Nanobody substitutions against beta-2-glycoprotein 1

The target is beta-2-glycoprotein 1: MNPFKKKNSVVEGVNAEYVLCICFIAETCQHLPAIPNGYTVVRQYDCKEKFEYRCHDNYILDGAVETQCEQTENQKPVCRASCVISVLRGRILYNNQKTWLHNLPERRVQHADRVAFYCKDKDRECGYPVYTQCLDGNLTIPSCYKEPSSFKYNLHYMTLPSEIQQC

The starting nanobody, numbered sequentially rather than by an antibody scheme, is: QVQLQESGGGLVQAGGSLRLSCAASGRTFGIYVMAWFRQTPGKEREFVAAIILSDGRRLYADSVKGRLTISRGNAKNTVSLQMNVLKPDDTAVYYCAALRRTGGEPDEYWGQGTQVTVSS

The two are predicted to dock like this:
């Protein structure tokens, strides 16, 4: 979408502040900068336009928010994808809280978020957290993680590596 | 080997009540949890209720709290599910399940299921 395509116009008989904003905006931007998985918005301050990047849902902006009309080169920011956790059942450590996956909206975490999955030490019969990180849509489930059955998951306080004695 | 046998299923009108029973037989030593699940065609089995046999603690799915009650039966390794104020949405095959531990990882056992049908 290109919200900045405005006709240059002057309308007689309207509020002077409104006419100034309309005329100034219409003059200045024919090439709107864009980024993948994002868009640019116009914000008005005292009849001046500022152009800011936004990301589509489930992306976050990595880099500078403000841009200029007709910008063709520069360090553009990147919209970084969130991650969907690919297993359905478990309790993870997220934001320093043990979190049931069924309580995590859409099982989604943001780019750069750190998540710990709990694994079991077979020899010591204890649980331990293994950290991983969402990197632009990619989150690797630790190889030691075993997704619990629906039965064990619903009994969460008894058998899961997150709920037993920690190593 | 553990065998679980459900009984008490059937047809009931909305607002009515039904009592399911489950008995475990065979190698029952080490059973420490018994539970009820339910399933409608095309969906995964849904947790309903569980009871921890050592201390009697009971767990319920949010969708059934206040209407369904799990209890120990009079016989060893027997549980029941009292179902009150039944709704058409409660129509499902109800499965008895058990966790048994004698060493290492617990084993899961499942019954054949009993049909509960709630008519409007």
């Amino acid at each position: 979408m290109n919200p900045f395509k405005k006709k240059n116009s002057v309308v007689e008989g309207v509020n002077a502040e409104y006419v100034l904003c309309i005329c100034f905006i219409a003059e200045t931007c024919q090439h709107l900068p864009a980024i993948p998985n994002g868009y640019t918005v116009v914000r008005q301050y005292d009849c001046k336009e500022k152009f800011e990047y936004r990301c589509h849902d489930n992306y976050i902006l990595d880099g500078a928010v403000e841009t200029q009309c007709e910008q063709t080169e520069n360090q553009k920011p990147v919209c970084r994808a969130s991650c969907v956790i690919s297993v359905l059942r478990g309790r993870i450590l997220y934001n320093n809280q043990k979190t049931w996956l069924h309580n995590l909206p859409e099982r989604r975490v943001q780019h750069a978020d750190r998540v710990a999955f709990y694994c079991k030490d077979k020899d010591r019969e204890c649980g331990y957290p293994v950290y991983t990180q969402c990197l632009d849509g990619n989150l690797t489930i630790p190889s030691c993680y075993k997704e619990p059955s629906s039965f064990k998951y619903n009994l969460h306080y008894m058998t899961l590596p997150s709920e037993i004695q920690q190593c | 080997q553990v065998q679980l046998q459900e009984s008490g299923g059937g047809l009931v009108q909305a607002g009515g009540s039904l009592r399911l029973s489950c008995a475990a037989s065979g190698r029952t030593f080490g059973i420490y949890v018994m539970a009820w699940f339910r399933q409608t065609p095309g969906k995964e089995r849904e947790f309903v209720a569980a009871i921890i046999l050592s201390d009697g603690r009971r767990l319920y799915a949010d969708s059934v709290k206040g209407r369904l009650t799990i209890s120990r039966g009079n016989a060893k390794n027997t549980v029941s599910l009292q179902m009150n104020v039944l709704k058409p949405d409660d129509t499902a095959v109800y499965y008895c399940a058990a966790l048994r531990r004698t060493g290492g990882e617990p084993d899961e056992y499942w019954g054949q299921g009993t049909q509960v049908t709630v008519s409007s």

All structures and binding effects described here are computed predictions, and none has been measured.

The first mutant is G103→K, at a CDR3 glycine with no steady contact with the target. It is expected to hurt binding, so the starting design remains the incumbent, the best design so far. The mutant cannot be placed reliably on the target. Contacts do not explain this, though the loop may need glycine's flexibility.

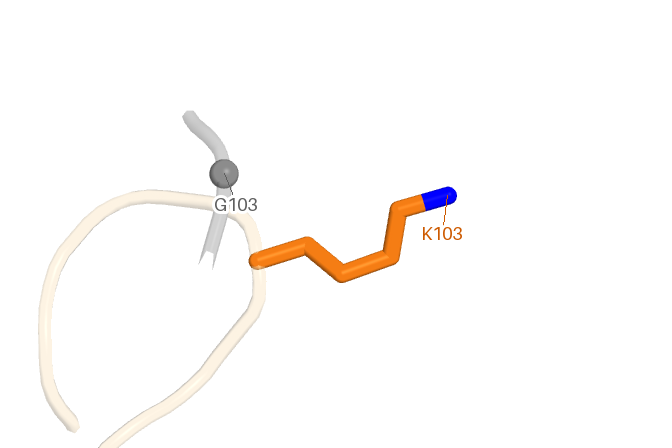
G103→K, with no target residue near enough to draw; close-ups show old side chains in gray, new ones in orange and target residues in blue. In every panel, a dashed line is a polar contact in that particular model; the text counts only contacts that most of the models share.

R57→G removes a CDR2 side chain that lies against target Y157. This is also expected to hurt, and is dropped. No dependable binding mode emerges, perhaps because glycine offers the tyrosine no side chain to meet and loosens the loop.

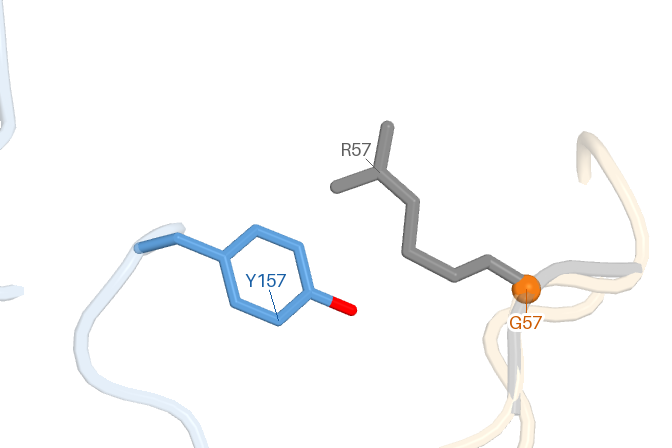
R57→G overlaid on the earlier pose, with target Y157.

V33→A shortens a CDR1 residue that touches target F151, L155 and M158. The substitution is expected to help, and the mutant becomes the incumbent. Alanine retains only target L155, while the binder's framework F37 gains target S150. A smaller side chain may let the target's short helix settle closer to the framework.

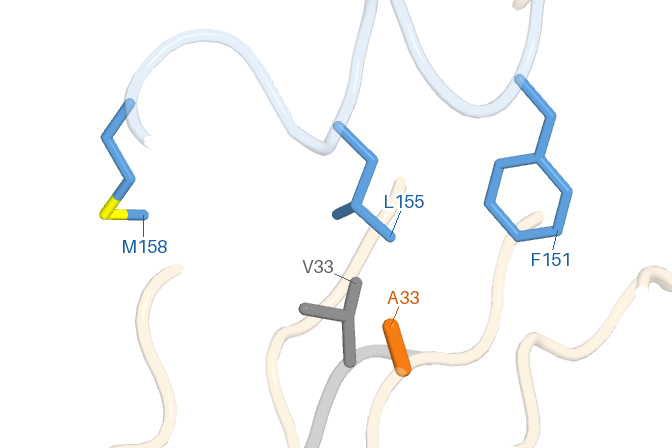
V33→A with target F151, L155 and M158.

In CDR2, I52→L reshapes a side chain that now rests on target L155 and M158. Leucine is expected to hurt, so isoleucine stays. The mutant's position on the target is uncertain. Since the two residues match in size, the likely issue is shape: isoleucine branches at the beta carbon, next to the backbone, and leucine one carbon farther out.

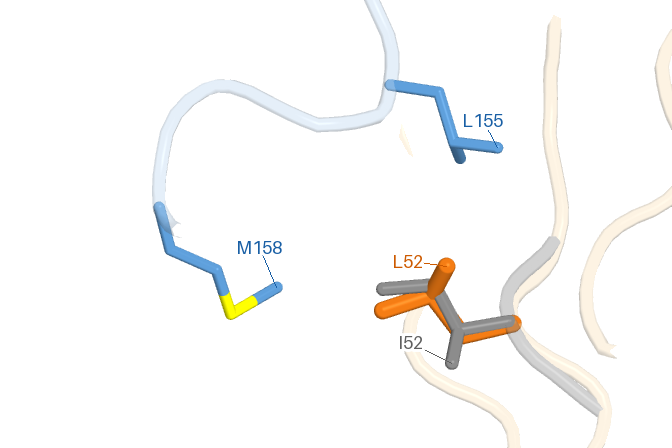
I52→L overlaid on the earlier pose, with target L155 and M158.

F29→D/I52→V/L53→W/P106→Y alters all three CDRs. Binder F29 and L53 have no steady partners, I52 touches target L155 and M158, and P106 makes a backbone hydrogen bond to target K152. Together the substitutions are expected to help, and all four are carried forward. Y106 keeps the hydrogen bond and adds packing against target Y157 and T159, V52 only grazes target L155, and D29 and W53 form no lasting contacts. The tyrosine's broader surface is a plausible source of the gain, but this mutant cannot separate the four effects.

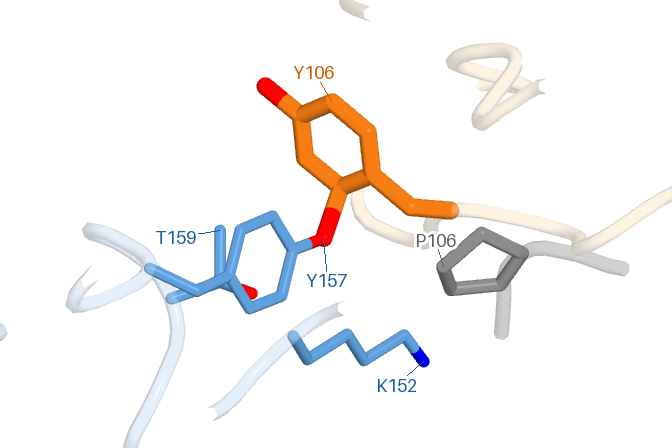
P106→Y with target K152, Y157 and T159.

I31→L changes a CDR1 residue with no stable target contact. It is expected to make no real difference and is not kept. Leucine finds no partner either, which probably explains the tolerance, although binder L99 loses its contact with target Y157.

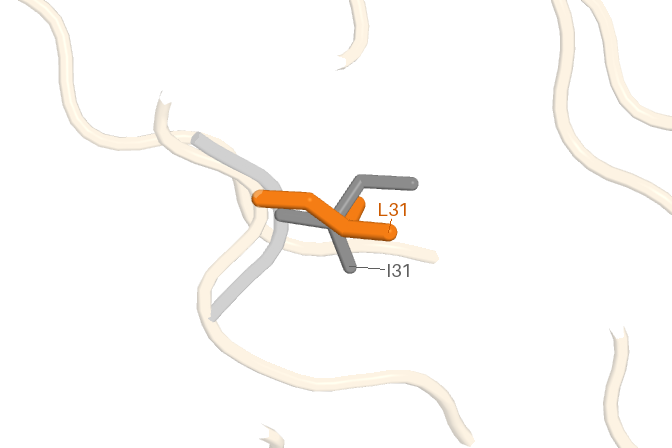
I31→L, with no target residue near enough to draw.

Y32→E/R57→W/A97→L/L99→M replaces four residues facing the target's hydrophobic patch. In CDR1, Y32 touches target L155 and Y157, and in CDR2, R57 brushes target L155. In CDR3, A97 meets target F151, and L99 meets target F151, K152 and Y157. The set is expected to hurt greatly and is discarded. No credible complex is predicted. A charge beside nonpolar groups or crowding around target F151 could be responsible, but no single substitution can be blamed.

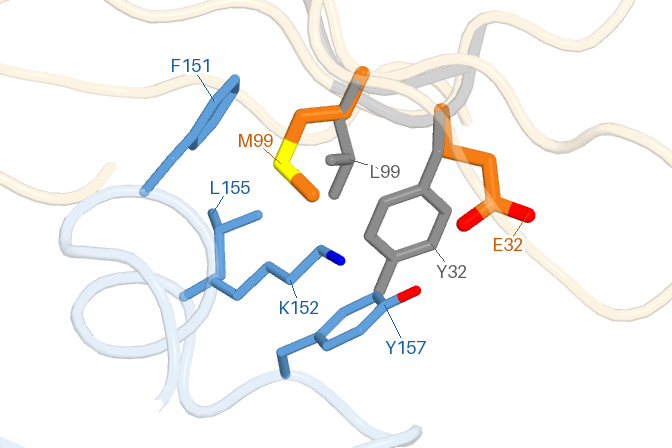
L99→M and Y32→E overlaid on the earlier pose, with target F151, K152, L155 and Y157.

V52→W puts the largest side chain where valine only just reaches target L155. It is expected to hurt severely, and the incumbent stands. The nanobody no longer has a well-defined placement, suggesting that a light contact here does not mean there is room for an indole ring.

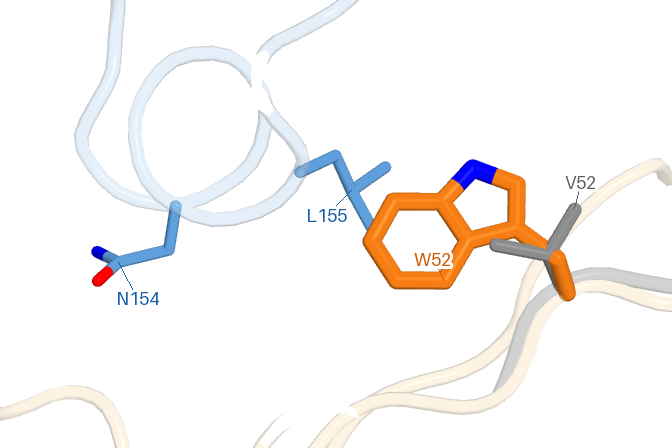
V52→W overlaid on the earlier pose, with target N154 and L155.

A35→V adds two methyl groups to a CDR1 alanine that sits against target F151. The change is expected to hurt badly, so alanine is retained. No reliable pose is found. Binder A35, F37 and A97 all meet this phenylalanine, and valine probably takes up space that its ring needs.

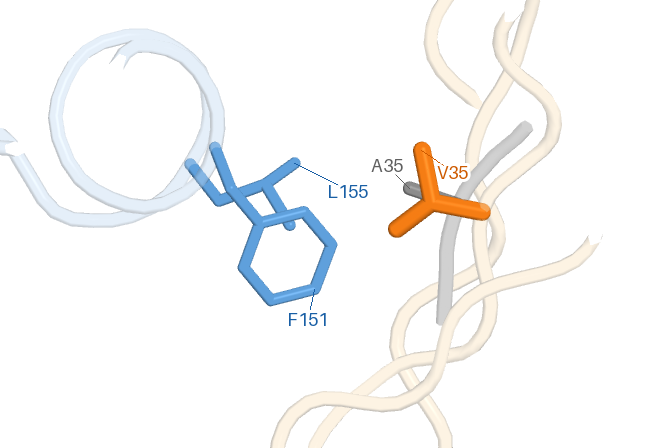
A35→V with target F151 and L155.

E108→K reverses the charge of a CDR3 residue that hydrogen bonds to target S149 and lies against target F151. This is expected to hurt a great deal and is set aside. The bound arrangement becomes uncertain. Lysine cannot accept a hydrogen bond as glutamate can, and it may also be repelled by nearby target K152.

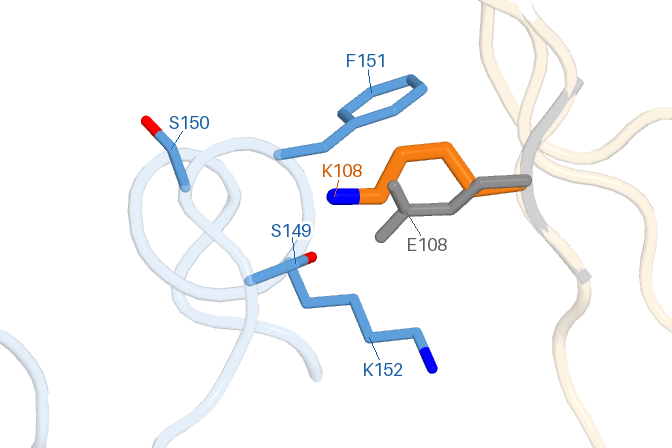
E108→K overlaid on the earlier pose, with target S149, S150, F151 and K152.

Y32→I/L99→K/Y106→R/E108→R combines one CDR1 substitution with three in CDR3. Binder Y32, L99 and Y106 all touch target Y157 and between them cover target F151, K152, L155 and T159, while E108 engages target S149 and F151. The combination is expected to hurt heavily, and none of it is kept. It yields no trustworthy pose. Three new positive charges near a lysine-rich surface are a plausible cause, though their effects cannot be told apart from lost packing.

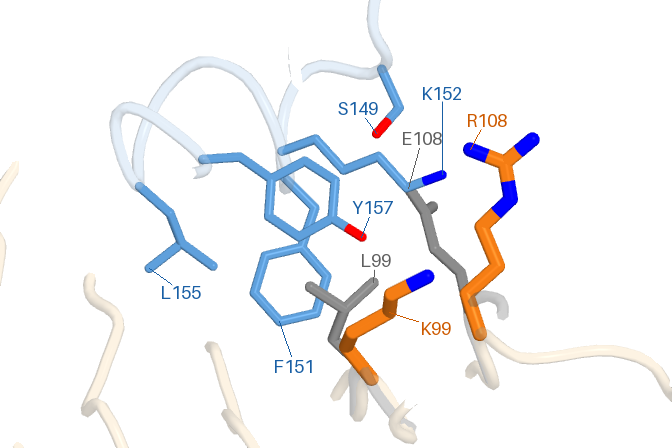
E108→R and L99→K overlaid on the earlier pose, with target S149, F151, K152, L155 and Y157.

Y32→S removes the CDR1 ring that rests on target L155 and Y157. Serine is expected to help, making this mutant the incumbent. It merely skims target M158, but other binder contacts rearrange: V52 meets target M158, R57 returns to target Y157, and R101 forms a salt bridge with target E125. Some contacts go, including binder E105's salt bridge with target K120. Removing the ring seems to allow a better overall fit.

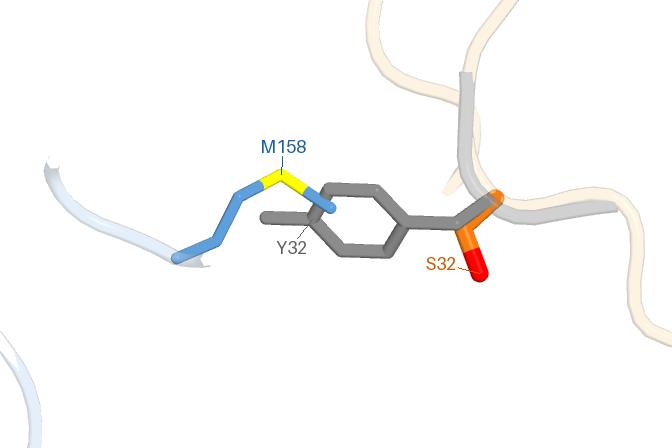
Y32→S with target M158, the earlier binder overlaid on the new pose.

In A35→M/R57→I/A98→Y/G104→Y, the outgoing A35 and R57 touch target F151 and Y157, respectively. In CDR3, A98 grazes target F151 and G104 makes a backbone hydrogen bond to target K120. The mutant is expected to hurt binding sharply and is not adopted. M35 reaches target F151 and L155, I57 scarcely meets target Y157, and both new tyrosines keep their predecessors' contacts. Binder L59, L99 and E105 lose packing against target L155, K152 and K122, respectively. Bulk at position 35 may shift the interface, in keeping with A35→V, but the cause is not isolated.

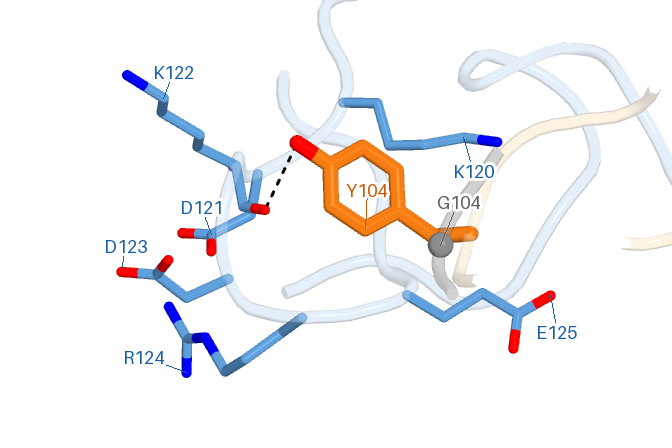
G104→Y with target K120, D121, K122, D123, R124 and E125.

S32→I places a branched hydrophobic group where serine lightly touches target M158. It is expected to hurt, so serine stays. Isoleucine packs against that methionine and binder A33 regains target F151 and L155, but CDR3 residues E105, Y106 and E108 lose packing against target K122, M158 and K152, respectively. A larger residue here may favor CDR1 contacts at the expense of CDR3.

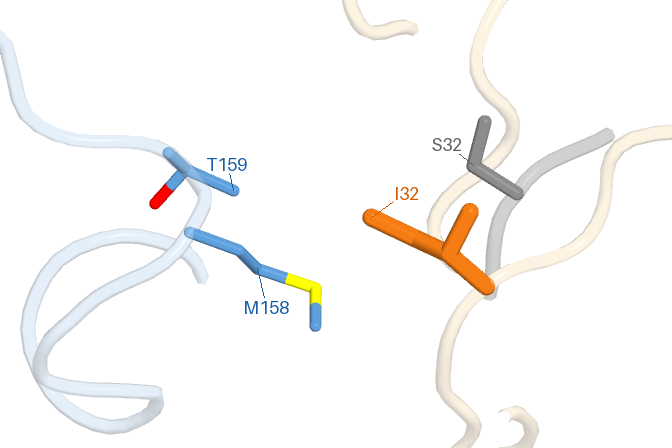
S32→I with target M158 and T159.

V52→I restores the original CDR2 residue where valine contacts target M158. The reversal is expected neither to help nor to hurt, and valine remains. Isoleucine reaches target L155 and Y157 as well as M158, without evident benefit. Set beside the leucine and tryptophan mutants, this suggests that a compact, beta-branched shape matters more than extra contact.

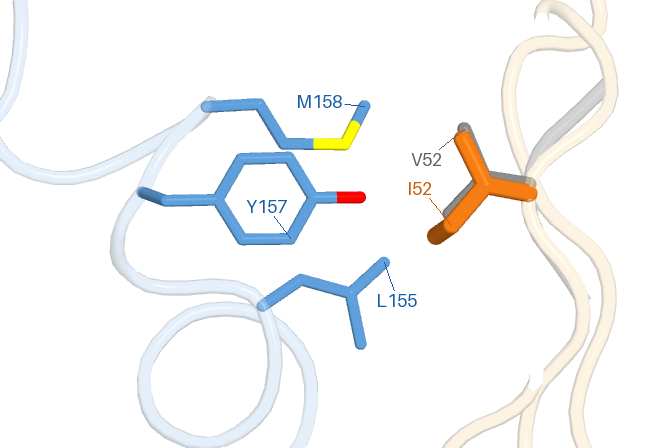
V52→I with target L155, Y157 and M158.

I31→L is tried again in the present incumbent, where I31 still lacks a steady partner. Predicted binding is about unchanged, and isoleucine is kept. Leucine again makes no stable contact, so the position appears indifferent to this swap, even though binder E105 loses a salt bridge with target K122.

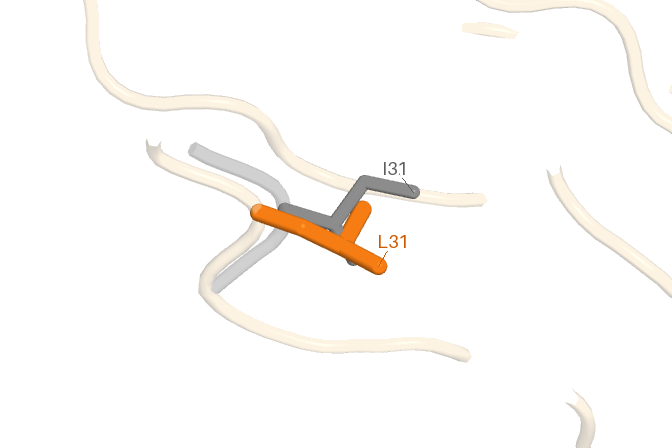
I31→L, with no target residue near enough to draw.

R57→N puts a shorter, neutral side chain where arginine rests against target Y157. Binding is expected to stay much the same, so the incumbent keeps arginine. Asparagine hydrogen bonds to the same tyrosine, which may make up for the lost packing in a way that glycine cannot.

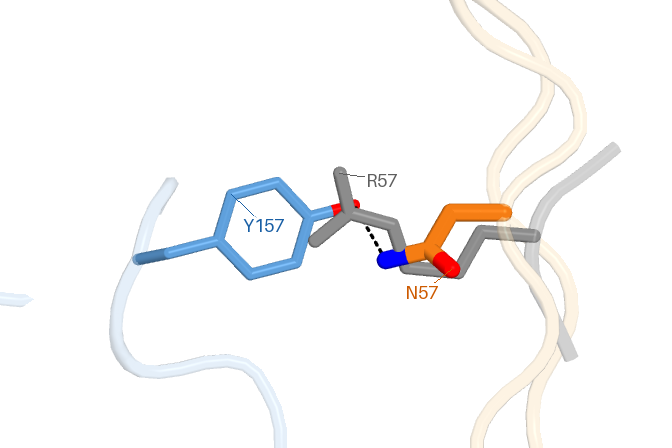
R57→N with target Y157.

Y106→P reverts the CDR3 tyrosine, which lies against target M158 and T159 and makes a backbone hydrogen bond to target K152. Proline is expected to hurt, leaving the incumbent in place. It preserves the hydrogen bond and touches target K152 and Y157, but gives up the tyrosine's packing partners. Despite some new contacts elsewhere, binder V52, R57 and R101 lose target M158, Y157 and E125, respectively. This single substitution supports a contribution from tyrosine itself, perhaps in holding an orientation that suits both CDR2 and CDR3.

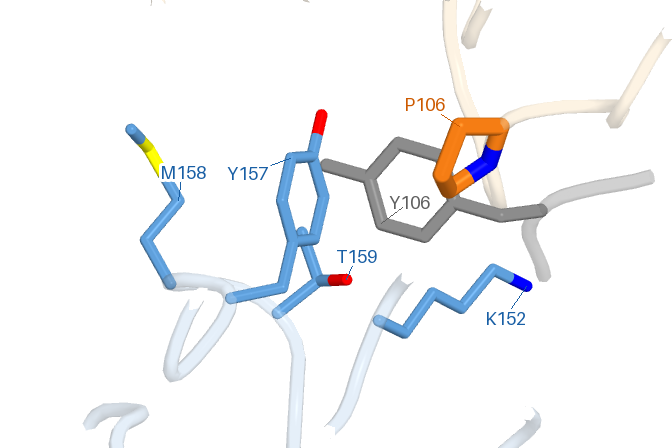
Y106→P with target K152, Y157, M158 and T159.

The best design overall carries F29→D/Y32→S/V33→A/I52→V/L53→W/P106→Y. It is predicted to bind far better than the starting nanobody, with moderate confidence in the modelled interface. Its sequence is: QVQLQESGGGLVQAGGSLRLSCAASGRTDGISAMAWFRQTPGKEREFVAAIVWSDGRRLYADSVKGRLTISRGNAKNTVSLQMNVLKPDDTAVYYCAALRRTGGEYDEYWGQGTQVTVSS

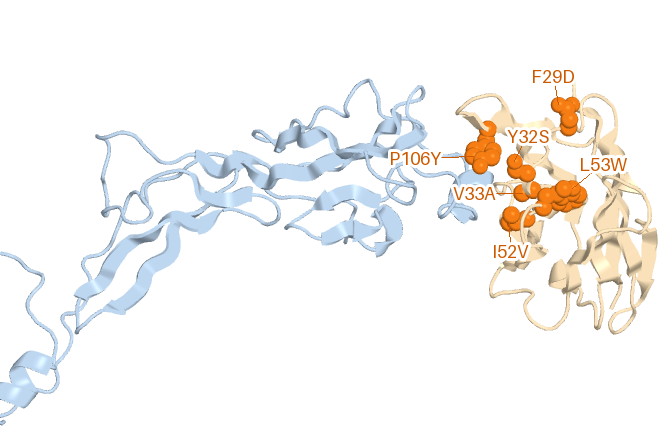
The whole final complex, with the target in pale blue, the binder in pale orange and side chains that differ from the start as orange spheres.

The predictions favor a binder that encloses target F151 without crowding it, using small A35 and A97 beside hydrophobic F37 and L99, with E108 hydrogen bonding to neighboring target S149. Along target L155 to T159, they favor small residues at binder positions 32 and 33, valine or isoleucine at 52, arginine or asparagine at 57, and tyrosine over proline at 106. Binder R101 pairs with target E125, and E105 with target K122 and K146, though neither is tested by substitution. The changes to avoid are added bulk at 35, leucine or tryptophan at 52, glycine at 57, and lysine at 103 or 108.